The surface this nanobody covered was a mostly helical face of a RelE/StbE family mRNA interferase, the toxin of a type II toxin-antitoxin system from the Patescibacteria group. It combined a patch of aromatic side chains with basic and acidic residues, and took in a little of a strand and a loop.

The target sequence: MKIHFTKDFKKTYKKRVQSNNNLAKRFELRYDLFENDPTNPVLKDHALFGKLQGHRAFSTTGDIRVVYYIFKDTCYFIDIGTHNQVYGK

The starting nanobody (VHH, 120 residues): QVQLQESGGGLVQPGGSLRLSCAASGFTFSRHFMYWVRQAPEKGLEWVSTIFKNGAMIYYKDSVKGRFTVSRDNAKNTLYLQMNSLKPEDAAQYYCATNIGNSNDIFDYRGQGTQVTVSS

Predicted complex (target, then binder):
């Protein structure tokens, strides 16, 4: 399965993650786990509902999650942030 | 054993260029994000650039964006930093780094570094 980083994901990663070296390290480790086995229980991968119907999320550390969807065998990462940042708007 | 060795530093005039290299061994280079960081006297480590393991995303510190270009050659286990339009504020010890380790330290592994000096 291919992974595609959307323009929106690139923006939120830069704003919310890249400037914090610990968060960037945790994303790198969880991204590697996700690529190898998205069912790894550490990821807490799950389907989303409501206005994010059809999307999924996995956890990187604490309250930070990646939001993505799958289309034609490609995984599109669209957002990263805290629960409030990715769901509350 | 993880080893990182930087090279290519030197003395240049303002506006000059340098190309840094980082030879990596002891880990699967192609599976890891790589970082350039630098340290000026009396400052902590400063993040400069990030490149994702397949080059899919590249980020720069705002003050170097447009002047510096990071790249990697996974077949040669080598990371590069092309530095153009160098300024006195860019003078520092430059390190390549990775986050392979399990410690709480930022940038678990880095080499000895290579010195960049910018003076007229």
């Amino acid at each position: 399965m291919k992974i595609h980083f959307t323009k929106d994901f690139k923006k939120t990663y830069k704003k919310r993650v890249q400037s914090n070296n610990n968060l960037a390290k945790r994303f790198e480790l969880r991204y590697d786990l996700f690529e190898n086995d998205p069912t790894n229980p550490v990821l807490k991968d799950h389907a989303l509902f409501g206005k994010l119907q059809g999307h999924r999320a996995f956890s990187t550390t604490g309250d930070i999650r990646v939001v993505y969807y799958i289309f034609k065998d490609t995984c599109y990462f669209i957002d990263i942030g805290t629960h409030n940042q990715v769901y509350g708007k | 054993q993880v080893q990182l060795q930087e090279s290519g530093g030197g003395l240049v005039q303002p506006g000059g260029s340098l190309r840094l290299s980082c030879a990596a061994s002891g880990f699967t280079f192609s599976r890891h994000f790589m970082y350039w960081v630098r340290q000026a006297p009396e400052k902590g480590l400063e993040w400069v650039s990030t490149i994702f393991k397949n080059g899919a995303m590249i980020y720069y510190k705002d003050s170097v964006k447009g002047r510096f270009t990071v790249s990697r050659d996974n077949a040669k286990n080598t990371l590069y930093l092309q530095m153009n339009s160098l300024k006195p504020e860019d003078a520092a010890q430059y390190y390549c780094a990775t986050n392979i380790g399990n410690s709480n330290d930022i940038f678990d592994y880095r080499g000895q570094g290579t010195q960049v000096t910018v003076s007229s």

All structures and outcomes here were computed by a prediction model, not measured, and real binding may differ. Numbering runs sequentially along each chain and follows no antibody scheme.

At the start, the binder's F33, F52, M57 and Y59 lay across the target's aromatic patch of F5, F9, Y13, F27 and Y31. Binder R31 and K53 paired with target D32 and E35, while CDR3 sat against target N21 and K25. Each variant was built on the best design up to that point, which I call the working design, and compared with it.

With I106P in CDR3, the complex was predicted to be more stable. The isoleucine had rested against target N21, and the proline reached both N21 and N22, although binder K53 lost its packing against target Y31. Proline restricts the backbone, so it may have steadied the loop in a shape that fitted this helix. The edit went into the working design.

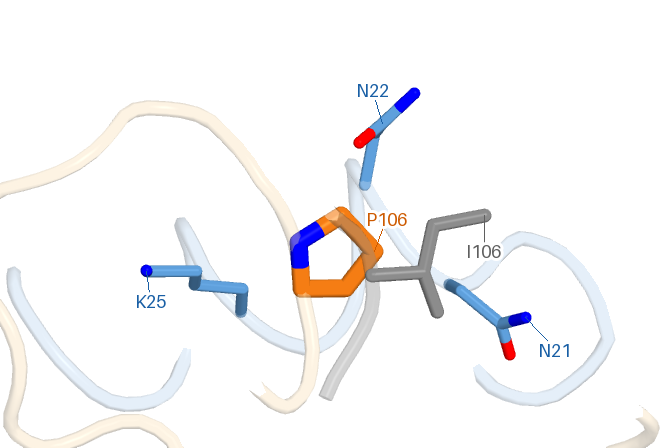
I106P beside target N21, N22 and K25, with the old side chain in gray, the new one in orange and target residues in blue. In every panel, a dashed line is a polar contact in that particular model; some don't hold up in repeat predictions, and the text doesn't count them.

F33R+P106H seemed to hurt predicted binding. In CDR1, F33 had packed against target F27, E28 and Y31. Arginine made a salt bridge to E28 and a hydrogen bond to N21 but left both rings, while H106 hydrogen-bonded to the backbone of target S19 and N21. The binder shifted, losing the bond from its Y35 to target E28 and its W47 and T50 contacts with target Q18. The new polar contacts apparently did not repay those losses, and neither edit was kept.

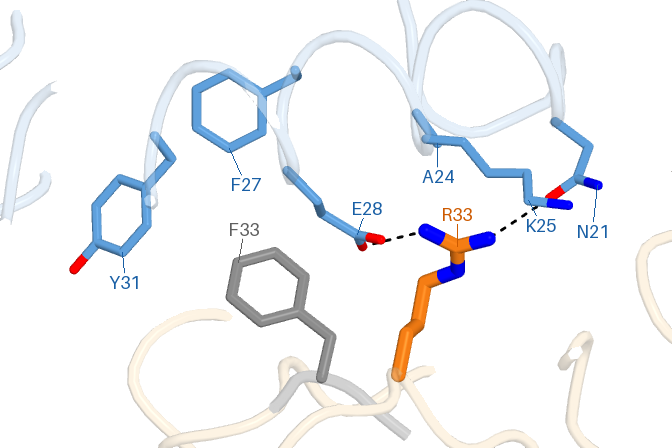
F33R among target N21, A24, K25, F27, E28 and Y31.

The variant K53N+G101H gave a gain in predicted affinity. In CDR2, N53 replaced the salt bridge to target E35 with a hydrogen bond. In CDR3, glycine had only grazed target K25, whereas H101 made a backbone hydrogen bond to it. Further hydrogen bonds appeared from binder N99, N102 and S103 to target E28, R26 and K25, respectively. This suggested a better seated CDR3, though neither edit was tested alone. Both were carried forward.

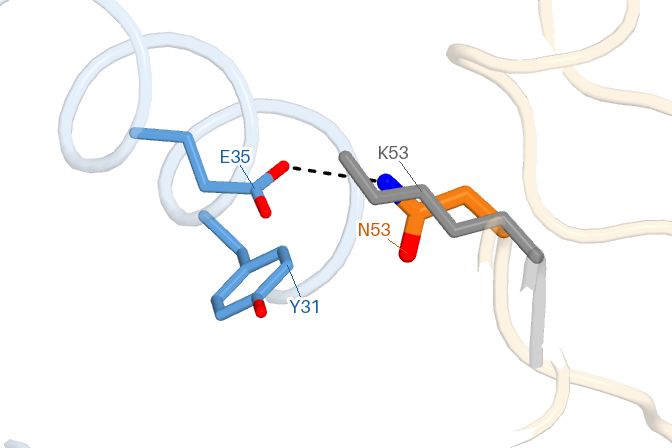
K53N with target Y31 and E35.

Carrying N99Y+H101R, the binder was expected to bind much less readily. Tyrosine stayed against target K25 but lacked the asparagine's hydrogen bond to E28, and R101 hardly reached K25. Binder N102 and S103 also lost their bonds to target R26. The larger side chains may have unseated CDR3, which a new salt bridge from binder D62 to target K14 did not offset. The working design stayed as it was.

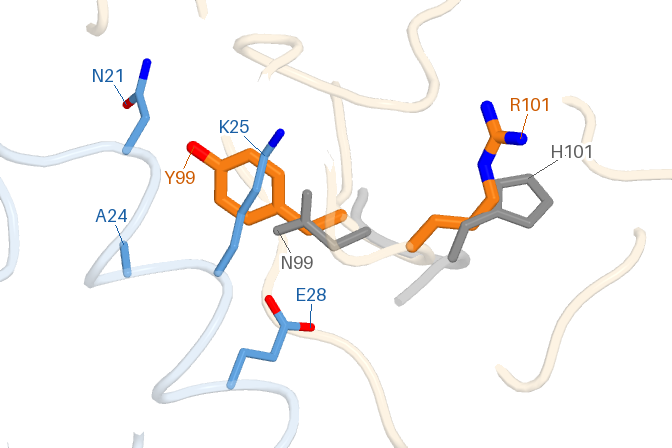
N99Y+H101R near target N21, A24, K25 and E28.

Once the binder acquired F33E+Y59D, the modelled complex was far less stable. F33 had covered target F27 and Y31, and Y59 in CDR2 had lain along target Y13, K14 and Q18 while bonding to the backbone of K10. No reliable binding position emerged, so the new contacts could not be read. Trading two rings for acids, one beside target E28, plausibly cost packing and added repulsion. The pair was dropped.

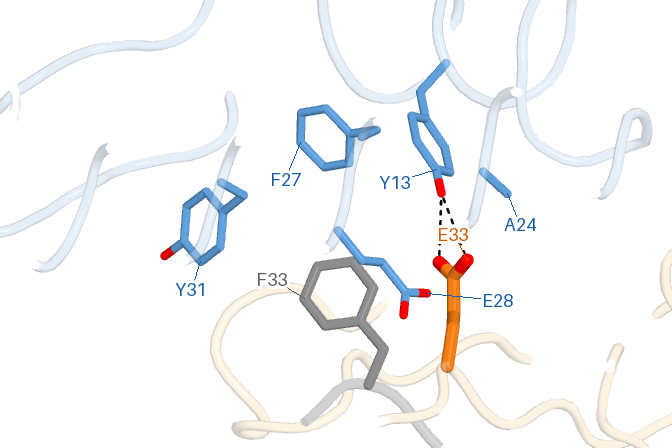
F33E with target Y13, A24, F27, E28 and Y31.

F52H+Y59F appeared to hurt predicted binding badly. F52 in CDR2 had nestled among target F5, Y13 and F27, and histidine offered a smaller, more polar ring. Phenylalanine at 59 removed the hydroxyl that presumably bonded to the backbone of target K10. The variant could not be placed with confidence, and either change might have been responsible. Neither was retained.

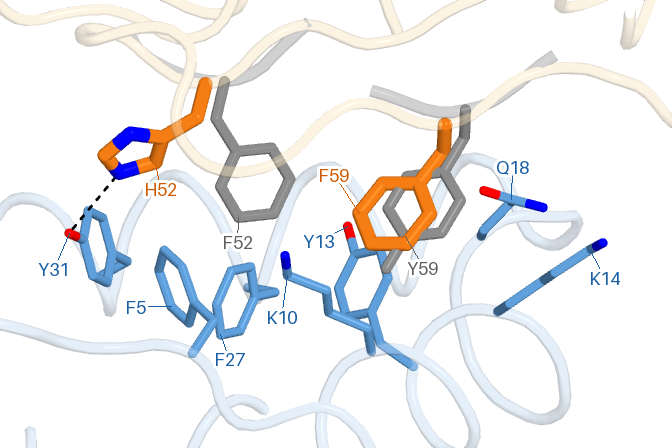
F52H+Y59F among target F5, K10, Y13, K14, Q18, F27 and Y31.

For F52E+D105L, the prediction was a large loss of affinity. The first edit put a charge where F52 had met the target's aromatic patch, and the second replaced a CDR3 residue that had made a backbone hydrogen bond to target K25. Burying a carboxylate among rings is usually costly, but without a trustworthy pose that remained an inference. The working design was unchanged.

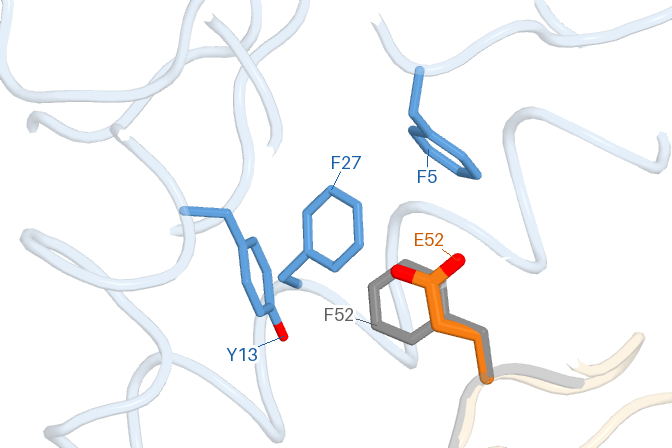
F52E overlaid on the earlier design's pose, with target F5, Y13 and F27.

Given R31Y+T50V, the binder was predicted to engage the target far less readily. R31 in CDR1 had formed a salt bridge with target D32, and T50 in CDR2 had hydrogen-bonded to target Q18. Tyrosine removed the charge and valine the hydroxyl, so polar anchors on opposite sides of the site may have gone together. The model settled on no dependable arrangement, and both edits were discarded.

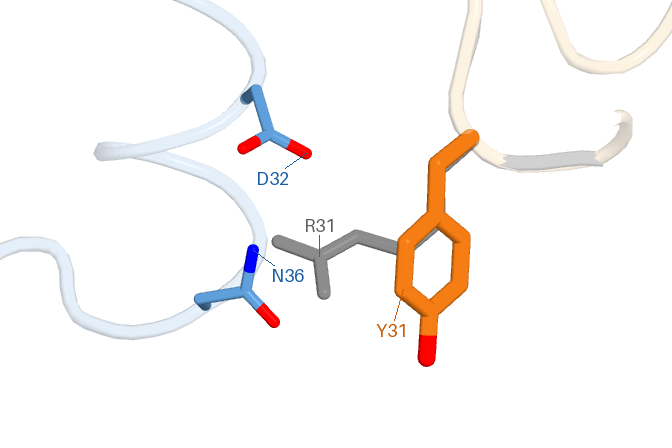
R31Y superimposed on the earlier design's pose, beside target D32 and N36.

With F107Y alone, the complex was computed to be less stable. This CDR3 ring still packed against target N21, and it now made a hydrogen bond to that residue as well. The contacts did not explain the decline, a reminder that an added hydrogen bond need not improve a design. Phenylalanine stayed.

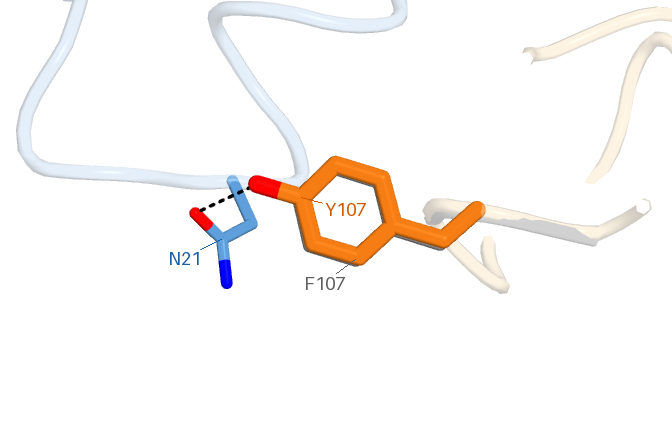
F107Y next to target N21.

N99Q+D105S looked very damaging to modelled binding. The longer Q99 kept the hydrogen bond to target E28, added one to the backbone of K25 and reached L29. However, S105 lost the aspartate's backbone bond to target K25 and merely brushed N21, while binder H101, N102 and S103 lost bonds to target K25 or R26. Local gains seemed to be outweighed by losses along the loop, and the pair was set aside.

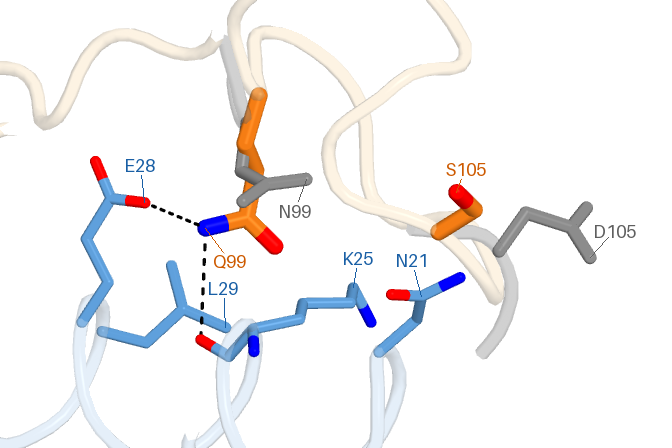
N99Q+D105S with target N21, K25, E28 and L29.

The variant S103D+D108W brought a steep drop in predicted affinity. In CDR3, S103 had hydrogen-bonded to target K25 and R26, and D108 had formed a salt bridge with K25. Afterwards D103 scarcely met K25, W108 leaned on target N21, and binder H101 and N102 lost their bonds too. An acid at a different place in the loop apparently could not stand in for that network. Neither edit was adopted.

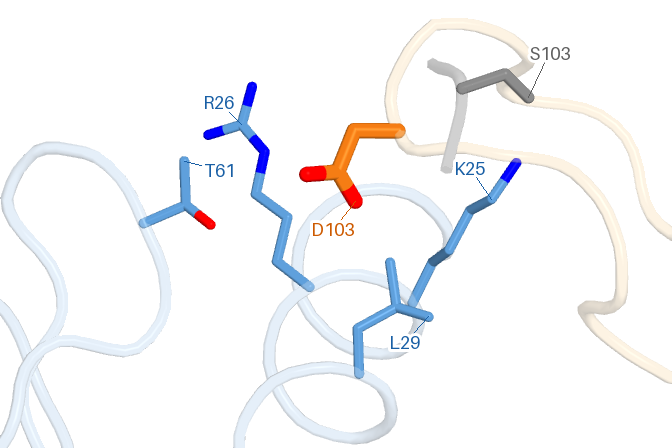
S103D near target K25, R26, L29 and T61.

After M57L+N102D, the binder was expected to bind more readily. In CDR2, leucine kept the methionine's packing against target F5, F9 and K10, though not Y13. In CDR3, D102 turned a hydrogen bond with target R26 into a salt bridge while hardly changing size. That charge pairing was a plausible source of the gain, but the leucine's share could not be separated. Both joined the working design.

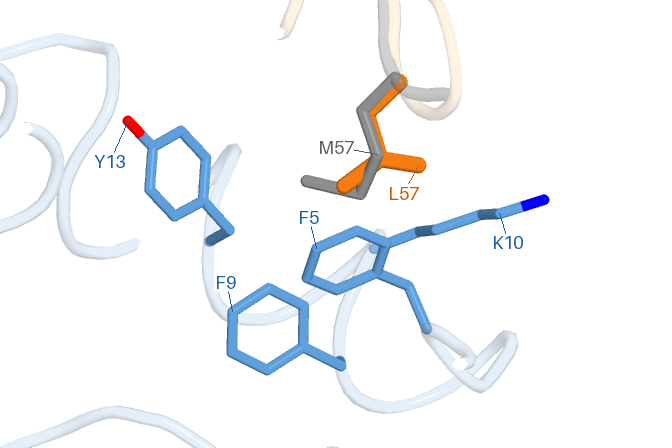
M57L against target F5, F9, K10 and Y13.

F33I left the predicted complex far less stable. Where phenylalanine had packed against target F27, E28 and Y31 and made a backbone hydrogen bond to E28, isoleucine held no consistent contact. The binder shifted, with its A56 leaving target F5 and its S103 losing a backbone bond to target R26. This single edit suggested that hydrophobicity was not enough here, and that the ring's reach and flat shape mattered. F33 was retained.

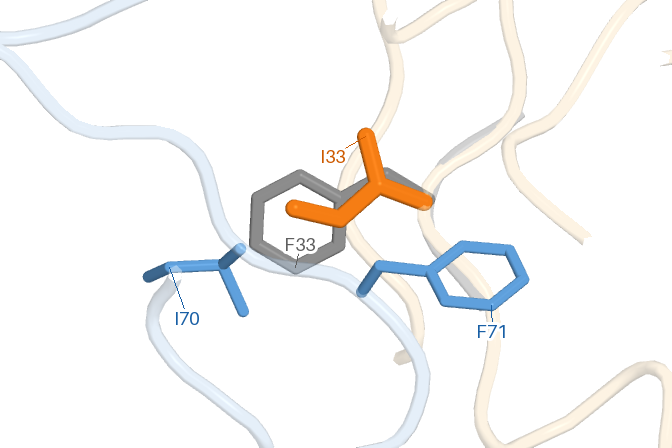
F33I with the old binder laid onto the new pose, showing target I70 and F71.

N53R+Y59L seemed to set predicted binding back a long way. R53 exchanged a hydrogen bond to target E35 for salt bridges with both D32 and E35. L59 packed along target K10, Y13, K14 and Q18 but lost the tyrosine's bond to the K10 backbone, while binder Y60 gained a backbone bond to target K14. Losing the tyrosine may have outweighed these additions, although the arginine could also have contributed. The variant was not taken further.

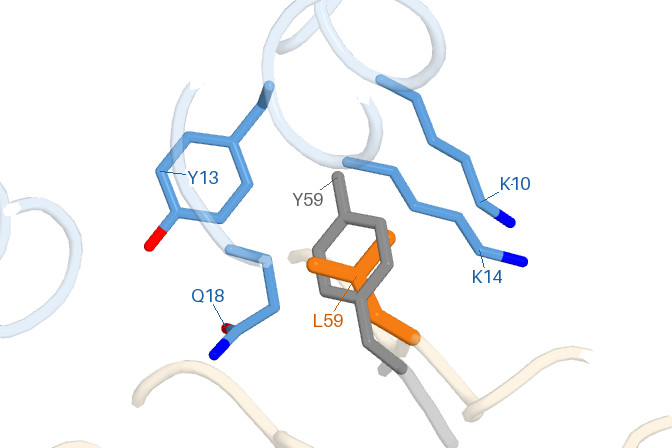
Y59L alongside target K10, Y13, K14 and Q18.

F33R+F52Q came out as a large loss in computed affinity. Both binder phenylalanines had touched target F27, with F33 also covering Y31 and F52 covering F5 and Y13. No credible pose was found for the variant. Flexible polar side chains were probably a poor match for that aromatic surface, and the working design kept both rings.

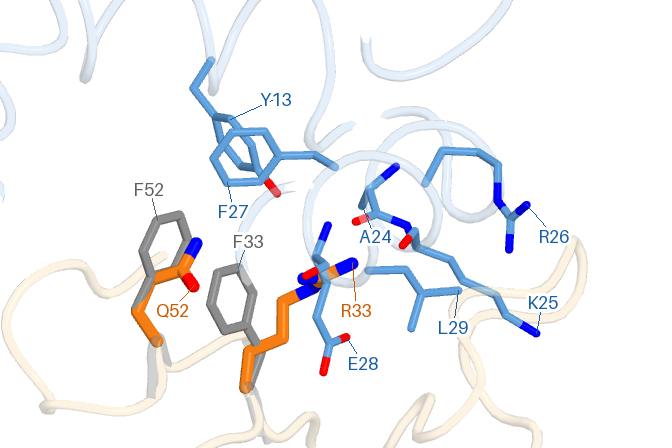
F33R+F52Q overlaid on the earlier design's pose, with target Y13 and A24 through L29.

With S103T+N104G, the binder was predicted to bind about as before. T103 kept a backbone hydrogen bond to target K25 but lost the serine's other bonds to K25 and R26. Position 104 went from skimming target N22 to a backbone bond with K25. Binder D102 also gained a backbone bond to target R26, and binder P106 now touched K25. CDR3 seemed to have traded contacts evenly, and the edits were not carried forward.

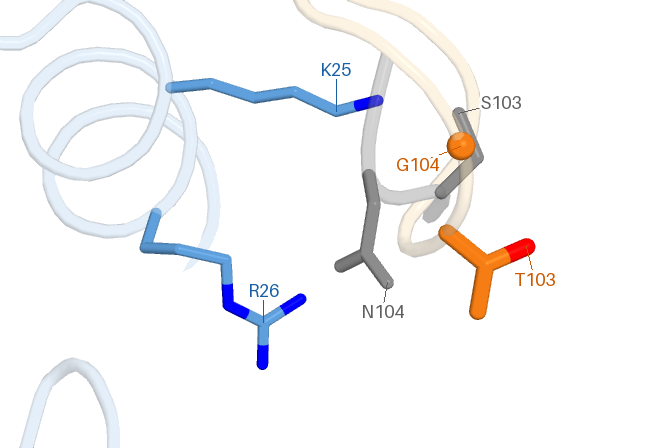
S103T+N104G beside target K25 and R26.

When the binder took on H32N+F52L, the complex was expected to be much less stable. H32 in CDR1 had made only marginal contact with target E28, whereas F52 had packed against target F5, Y13 and F27. The variant's placement was too uncertain to interpret. Leucine may have filled the ring's space poorly, but an effect of N32 on the shape of CDR1 could not be excluded. Both edits were left out.

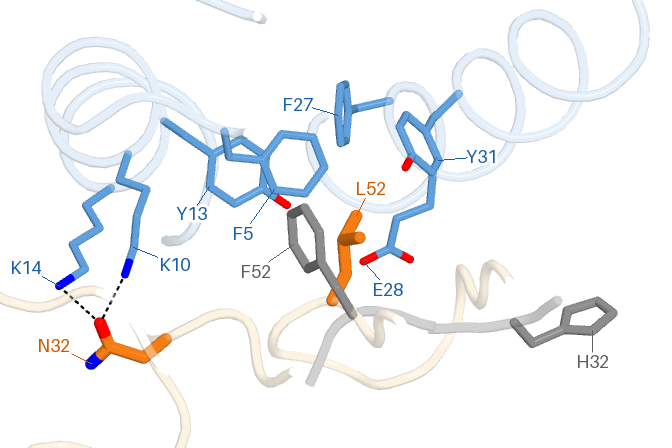
H32N+F52L among target F5, K10, Y13, K14, F27, E28 and Y31.

The best design overall carried K53N+M57L+G101H+N102D+I106P. It was predicted to bind far better than the starting nanobody, with a confidently modelled interface.

Its sequence: QVQLQESGGGLVQPGGSLRLSCAASGFTFSRHFMYWVRQAPEKGLEWVSTIFNNGALIYYKDSVKGRFTVSRDNAKNTLYLQMNSLKPEDAAQYYCATNIHDSNDPFDYRGQGTQVTVSS

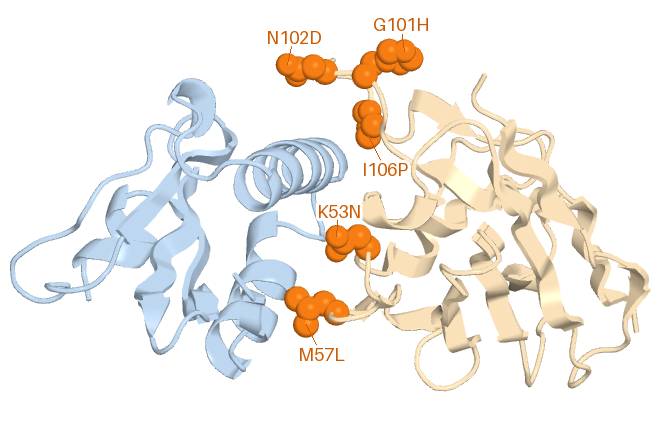
The whole final complex, with the target in pale blue, the binder in pale orange and the side chains that differ from the start as orange spheres.

Against this target, the predictions favored aromatic side chains over the aromatic patch: phenylalanine at binder positions 33 and 52, and tyrosine at 59, where it could also bond to the backbone of target K10. Only F33 was tested by a single edit, but every variant that replaced any of these rings fared worse. Nearby, either leucine or methionine served at binder position 57.

Around that core, they favored a CDR3 closely fitted to the target helix bearing K25 and R26. The best arrangement had binder N99 bonded to target E28, backbone hydrogen bonds from binder 101, 103 and 105, aspartates at 102 and 108 facing target R26 and K25, and binder P106 and F107 against target N21. It also kept polar partners for target D32, E28, Q18 and E35 in binder R31, Y35, T50 and N53, although their individual contributions were not isolated.

The changes to avoid, by these predictions, were charged, polar or aliphatic replacements for the core rings, and combinations that enlarged binder residue 99 or removed the acid at 105 or 108. New hydrogen bonds and salt bridges did not rescue variants that gave up a core ring or much of the CDR3 network.